The target was a DUF2533 domain-containing protein from Paenibacillus.

Target sequence: MNVHEAITNHTRKQNAHLERFLELENEREAAIEEAIALCIAGEPFSVDAINAATDRINRHARNGISPTRVHVTPDMVREAARKKLK

Starting nanobody, numbered sequentially along the chain: DVQLVESGGGLVQPGGSLRLSCAASGFTSSFDAMGWFRQAPGKEREFIGSIDVLSGATFYAVSEKGRFTISRDNSKNTLYLQMNSLRPEDTAVYYCAAIGWSSRGKYDYWGQGTLVTVSS

Folding the sequences together gives this model.
């Protein structure tokens, strides 16, 4: 593998890594939106789907350069729901 | 309520150094990342760099060329910007900012800024 091919392969690998991160982030955001919507409606909600997605994002970050995300508590969802209602 | 307060700005000579601090309070455990921005008179606000809260990984704008270092004291919820080899073009208001847990990478929390003046 020559130097030009090594640089090109590194760039493609980093791009694929970030594309996978974006997929995982979208999954987490969908779970966040669902939990907040349930909370606003006064329905039971859980943070488990959010934190499963968070764990996937954080495991992915161990394999390359991509952002990590914090775990979410029910109180964080309640606060976000209150903010949306104002 | 979340609050970010910058400090450490002031007048400094070219070639000098300055360390800015950002004290974070409120629901700060809900931040994914924190970062520094600056805005010079008459110019657009400019990203300097950021730090991931969980991993501690830092990311810098290419234009800084290694003169600036971002760090965070987790025990005190304080973000730092160490600026070395300062130039007159570094004169700006410097802002601390944070990415909230549900904002998909957008900086939703901002401080009021601290002025840095580098004069020859």
């Amino acid at each position: 593998m020559n130097v030009h091919e090594a640089i090109t392969n590194h760039t493609r690998k980093q791009n694929a890594h970030l594309e996978r991160f974006l997929e995982l982030e979208n999954e987490r955001e969908a779970a966040i939106e669902e939990a907040i919507a349930l909370c606003i409606a006064g329905e039971p909600f859980s943070v488990d789907a959010i934190n499963a997605a968070t764990d996937r994002i954080n495991r992915h970050a161990r394999n390359g350069i991509s952002p990590t995300r914090v775990h979410v508590t029910p109180d964080m969802v309640r606060e976000a729901a209150r903010k949306k209602l104002k | 309520d979340v609050q970010l307060v910058e400090s450490g700005g002031g007048l400094v000579q070219p070639g000098g150094s300055l360390r800015l601090s950002c004290a974070a309070s409120g629901f700060t455990s809900s931040f994914d990342a924190m970062g520094w921005f600056r805005q010079a008179p008459g110019k657009e606000r400019e990203f300097i760099g950021s730090i991931d809260v969980l991993s501690g990984a830092t990311f810098y704008a290419v234009s800084e060329k290694g003169r600036f270092t971002i760090s965070r004291d987790n025990s005190k919820n304080t973000l730092y910007l160490q600026m070395n080899s300062l130039r007159p073009e570094d004169t700006a208001v410097y802002y601390c900012a944070a990415i909230g847990w549900s904002s998909r990478g957008k900086y939703d929390y901002w401080g009021q800024g601290t002025l840095v003046t580098v004069s020859s």

All structures and binding outcomes described here were computed, and none was measured.

## Step 1: S29V

The S29V swap in the binder's CDR1 ranked far worse than the starting design. S29 had only grazed target V70, and the valine variant could not be placed reliably on the target. So slight a contact did not explain the loss.

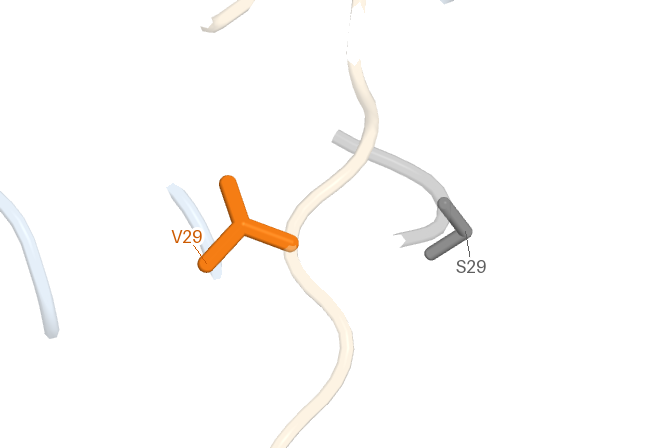
S29V laid onto the earlier pose, with the old side chain gray and the new one orange; target residues, blue in the close-ups, are too distant to be drawn here. Dashes in these pictures mark polar contacts in a single prediction; only those that persist from model to model count as bonds in the text.

## Step 2: L54G

L54G in CDR2 was predicted to bind far better and became the best design so far. Leucine had rested against target T68, whereas glycine hardly reached it. Removing bulk or freeing the backbone may have let the loop settle more comfortably against the target.

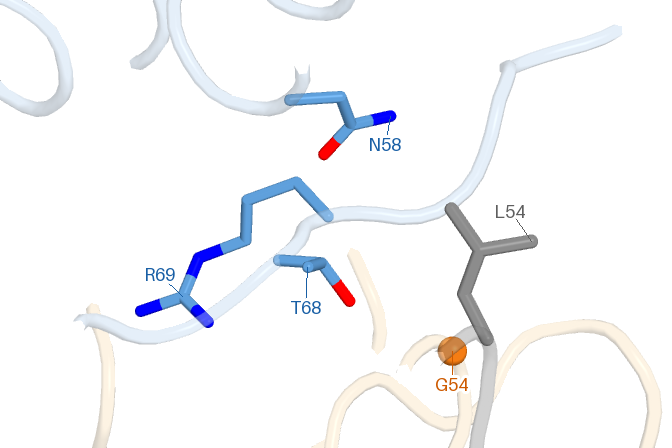
L54G with target N58, T68 and R69.

## Step 3: S55Y

S55Y in CDR2 ranked worse than the L54G design. Serine had brushed target T68, while tyrosine lay against both N58 and T68. Binder D32 also gained a salt bridge to target R28, and binder F59 a contact with target S66. These added contacts left the decline unexplained.

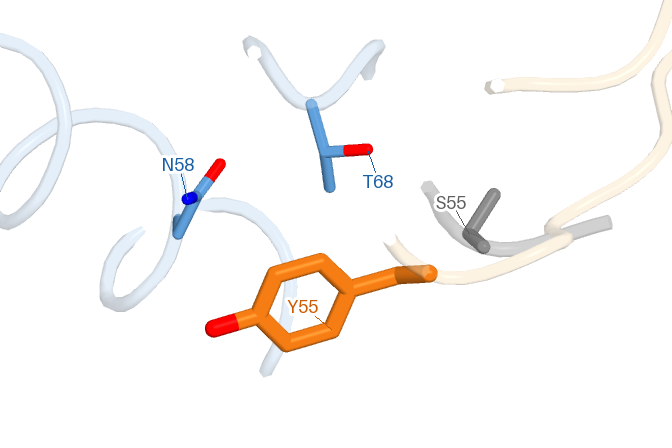
S55Y beside target N58 and T68.

## Step 4: R104N

The calculation strongly disfavored R104N in CDR3. Arginine had lain against target E29 and formed salt bridges with E29 and E33. The shorter, neutral asparagine held no steady contact and the binder shifted, suggesting that this acidic stretch of helix needed a positive partner.

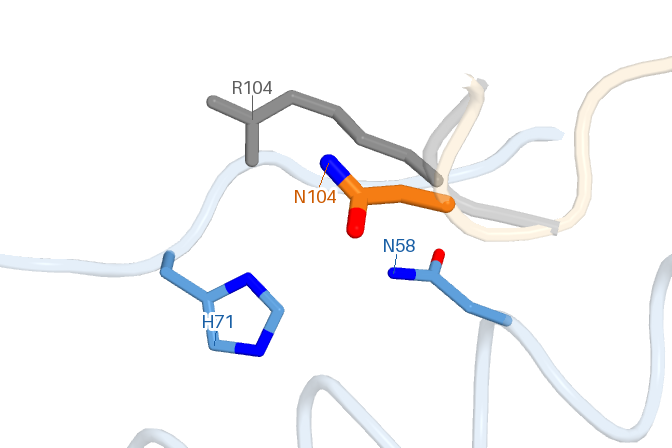
R104N, with the old binder laid onto the new pose, and target N58 and H71.

## Step 5: D52N

D52N in CDR2 was predicted to bind far worse. Asparagine kept the hydrogen bonds to the backbone and side chain of target T68 but lost aspartate's close packing there, while binder S30 gained contact with target M76. As the two side chains are similar in size, the charged carboxylate may have been the stronger hydrogen-bond acceptor.

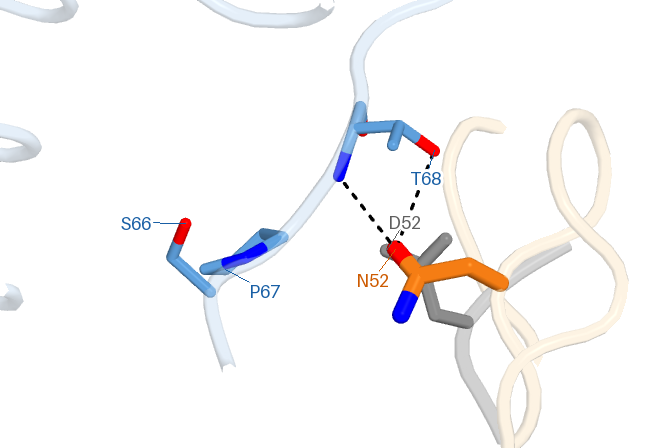
D52N with target S66, P67 and T68.

## Step 6: W101Y

W101Y in CDR3 was predicted to destabilize the complex greatly. Tryptophan had nestled among target I32, V72, M76, V77 and A80, with its backbone hydrogen-bonded to target R28. The variant had no dependable placement, plausibly because the smaller, more polar tyrosine covered this hydrophobic patch poorly.

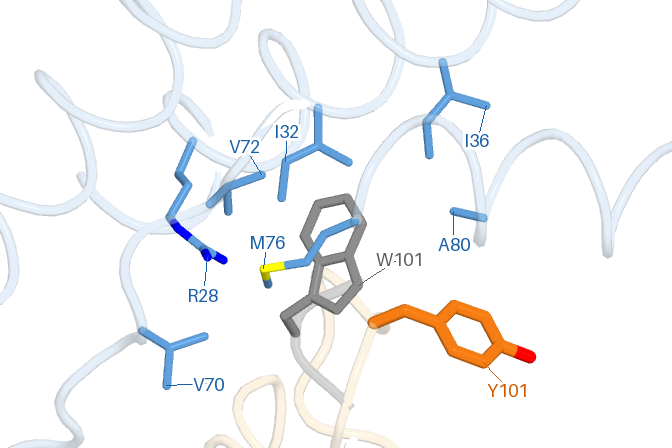
W101Y laid onto the earlier pose, with target R28, I32, I36, V70, V72, M76 and A80.

## Step 7: R104W

R104W ranked worse than the best design so far. Tryptophan hydrogen-bonded to target E29 and lay across E29, I32 and E33, but could not form arginine's salt bridges. Those contacts may have partly offset the missing charge, which would fit a milder loss than with asparagine.

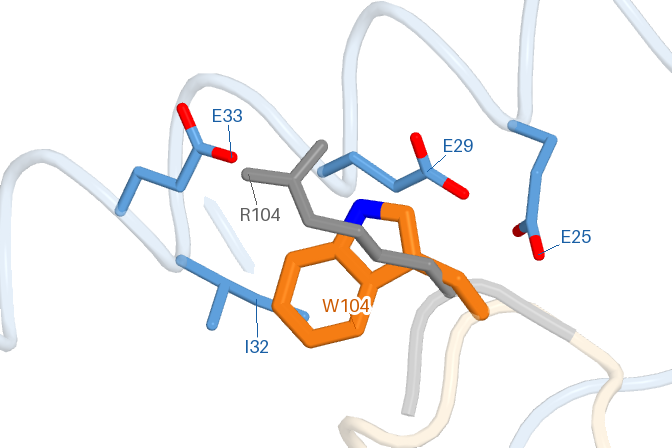
R104W with target E25, E29, I32 and E33.

## Step 8: D32L

D32L in CDR1 was expected to hurt binding severely. Aspartate had sat against target R69, forming a salt bridge with it and a hydrogen bond to the backbone of target V70. A leucine side chain can make neither bond, which probably explained why the variant's position on the target was uncertain.

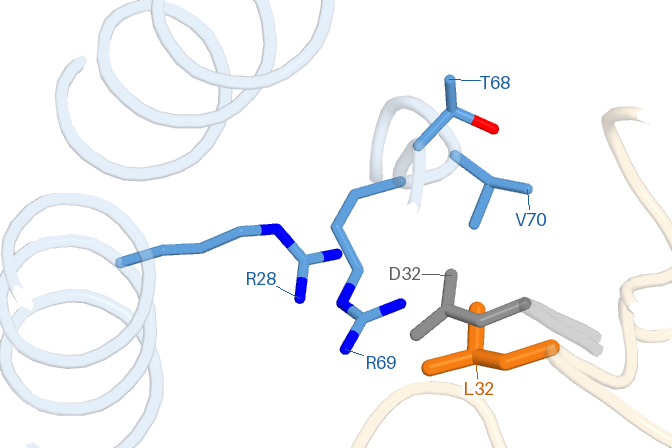
D32L with target R28, T68, R69 and V70.

## Step 9: W101L

W101L was predicted to bind far worse. Tryptophan's broad contact with the patch around target I32, V72 and M76 gave way to an unreliable model of the complex. Together with the tyrosine result, this suggested that neither hydrophobicity nor an aromatic ring sufficed without the indole's size and shape.

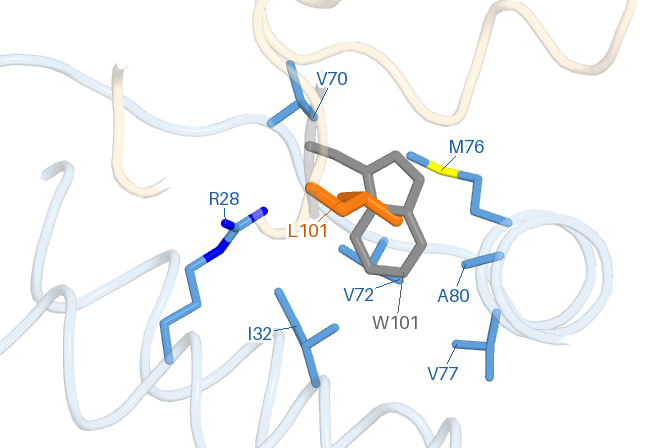
W101L with target R28, I32, V70, V72, M76, V77 and A80.

## Step 10: G105S

G105S in CDR3 was disfavored by the calculation. Glycine had only skimmed target E25 and R69, whereas serine hydrogen-bonded to both, and binder F27 traded its contact with target E79 for one with M76. The new bonds may not have repaid the cost of fitting a side chain here.

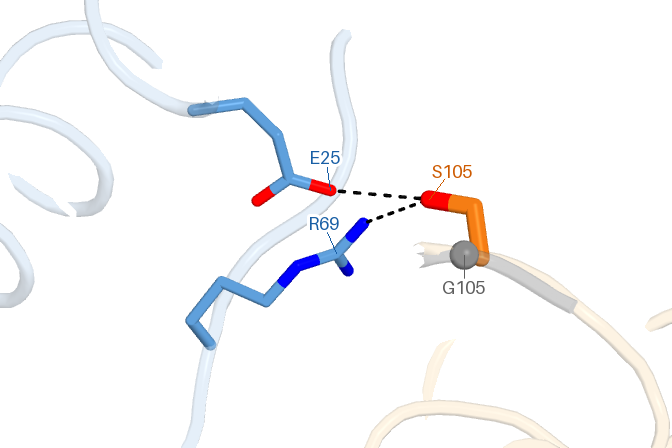
G105S beside target E25 and R69.

## Step 11: F31I

F31I in CDR1 ranked better, making L54G+F31I the best design so far. Both side chains made only marginal contact with target V70, so the local contacts offered no explanation. Binder D1, in the framework, gained a salt bridge to target K83, and the benefit may have been indirect.

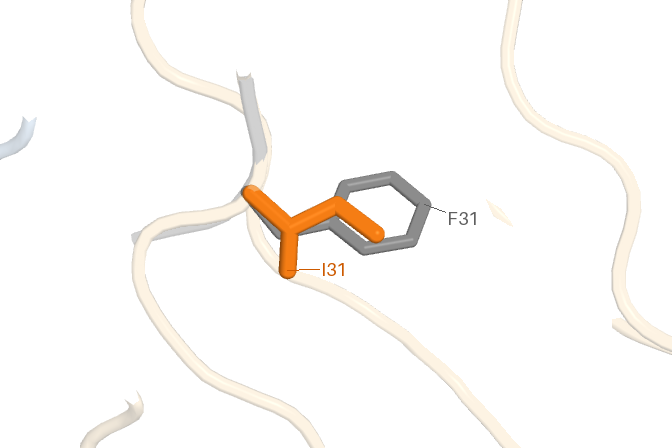
F31I, with no target residue near enough to be drawn.

## Step 12: Y109W

Y109W in CDR3 ranked far worse than L54G+F31I. Tyrosine had scarcely reached target K83, yet the tryptophan variant yielded no trustworthy bound arrangement. The larger ring might have disturbed the loop, but the contacts did not establish a cause.

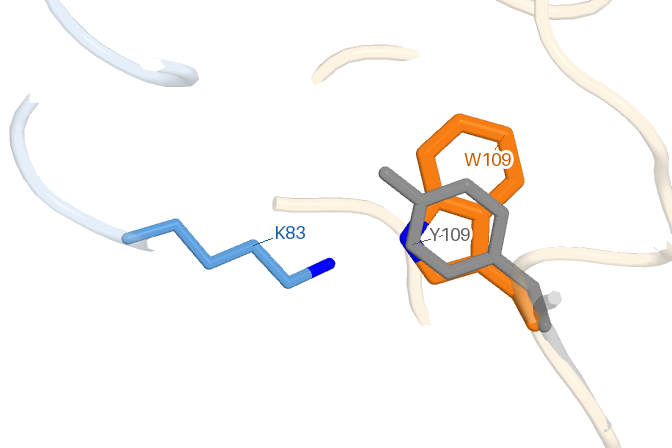
Y109W laid onto the earlier pose, with target K83.

## Step 13: G105L

G105L was expected to hurt binding greatly. Of glycine's faint contacts with target E25 and R69, leucine retained only the one with R69. The loss was larger than with serine, consistent with a position that had little room or needed glycine's backbone flexibility.

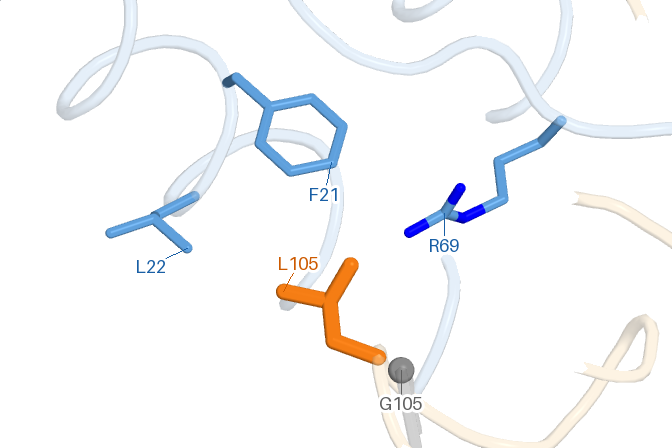
G105L with target F21, L22 and R69.

## Step 14: S102R

S102R in CDR3 was predicted to stabilize the complex and was carried forward with L54G+F31I. Serine had lightly touched target I32 and A80, whereas arginine lay along I32 and formed salt bridges with target E29 and E33. These gains apparently outweighed the loss of binder W101's backbone hydrogen bond to target R28 and binder R104's salt bridge to target E33.

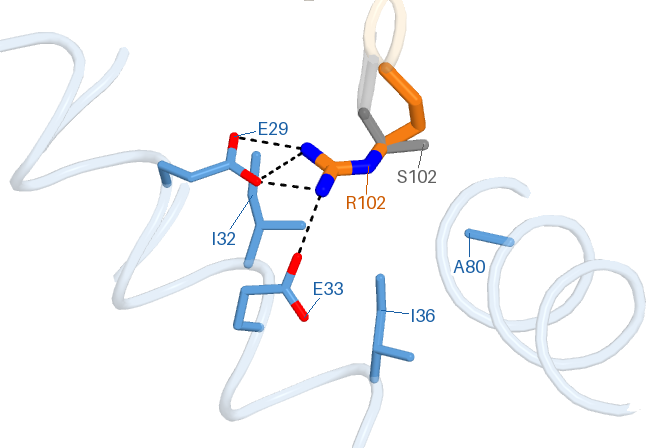
S102R with target E29, I32, E33, I36 and A80.

## Step 15: F27N

F27N in CDR1 ranked about level with L54G+F31I+S102R and was not kept. Phenylalanine had leaned on target M76 and E79, while asparagine made no lasting contact. That packing may have mattered little, or its loss may have been offset because binder D1 no longer sat near the like-charged target E79.

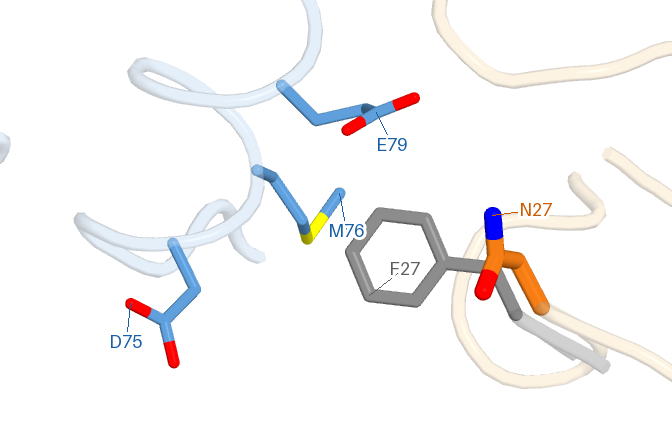
F27N with target D75, M76 and E79.

## Step 16: D52H

D52H was strongly disfavored by the calculation. Histidine kept a hydrogen bond to target T68 but lost aspartate's packing against that residue and the bond to its backbone. As with D52N, the result suggested that this site suited a compact, negatively charged acceptor.

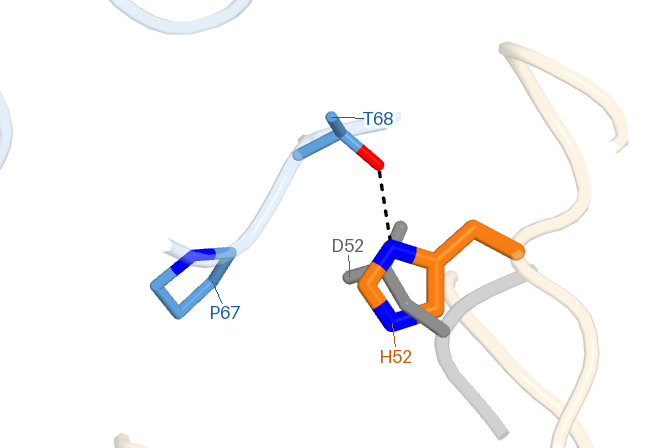
D52H beside target P67 and T68.

## Step 17: F59Y

F59Y in CDR2 left predicted binding essentially unchanged and was not retained. Both rings rested against target I65, and the added hydroxyl appeared to contribute little.

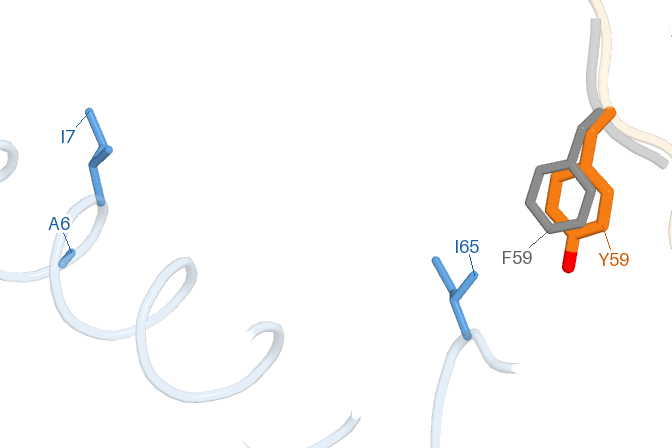
F59Y with target A6, I7 and I65.

## The final design and what the predictions favored

The best design overall was L54G+F31I+S102R, which ranked far better than the start and had a confidently predicted interface.

Final sequence: DVQLVESGGGLVQPGGSLRLSCAASGFTSSIDAMGWFRQAPGKEREFIGSIDVGSGATFYAVSEKGRFTISRDNSKNTLYLQMNSLRPEDTAVYYCAAIGWRSRGKYDYWGQGTLVTVSS

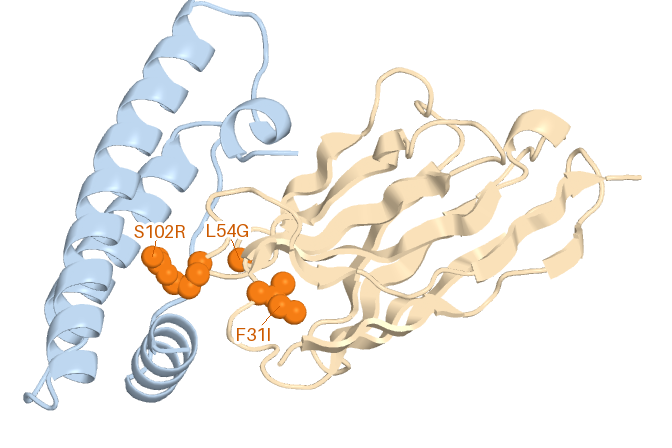
The whole final complex, with the target pale blue, the binder pale orange and the side chains that differ from the start as orange spheres.

The predictions favored a binder that matched three features of the target. The hydrophobic patch of I32, V72, M76 and A80 called for tryptophan at binder position 101. The target loop from T68 to V70 called for aspartates, with binder D52 hydrogen-bonding to T68 and binder D32 pairing with R69 and the V70 backbone. The acidic helix face at target E29 and E33 called for long, positive side chains, supplied by arginine at binder position 102 and, at least before that swap, at 104.

Around these anchors, the calculation preferred glycine at binder positions 54 and 105 and isoleucine over phenylalanine at 31, and it tolerated F27N and F59Y. It argued against shrinking W101, replacing either aspartate, removing the charge at 104, or adding bulk at 29, 55, 105 or 109. Extra contacts alone were a poor guide, since S55Y and G105S both gained them and were predicted to bind worse.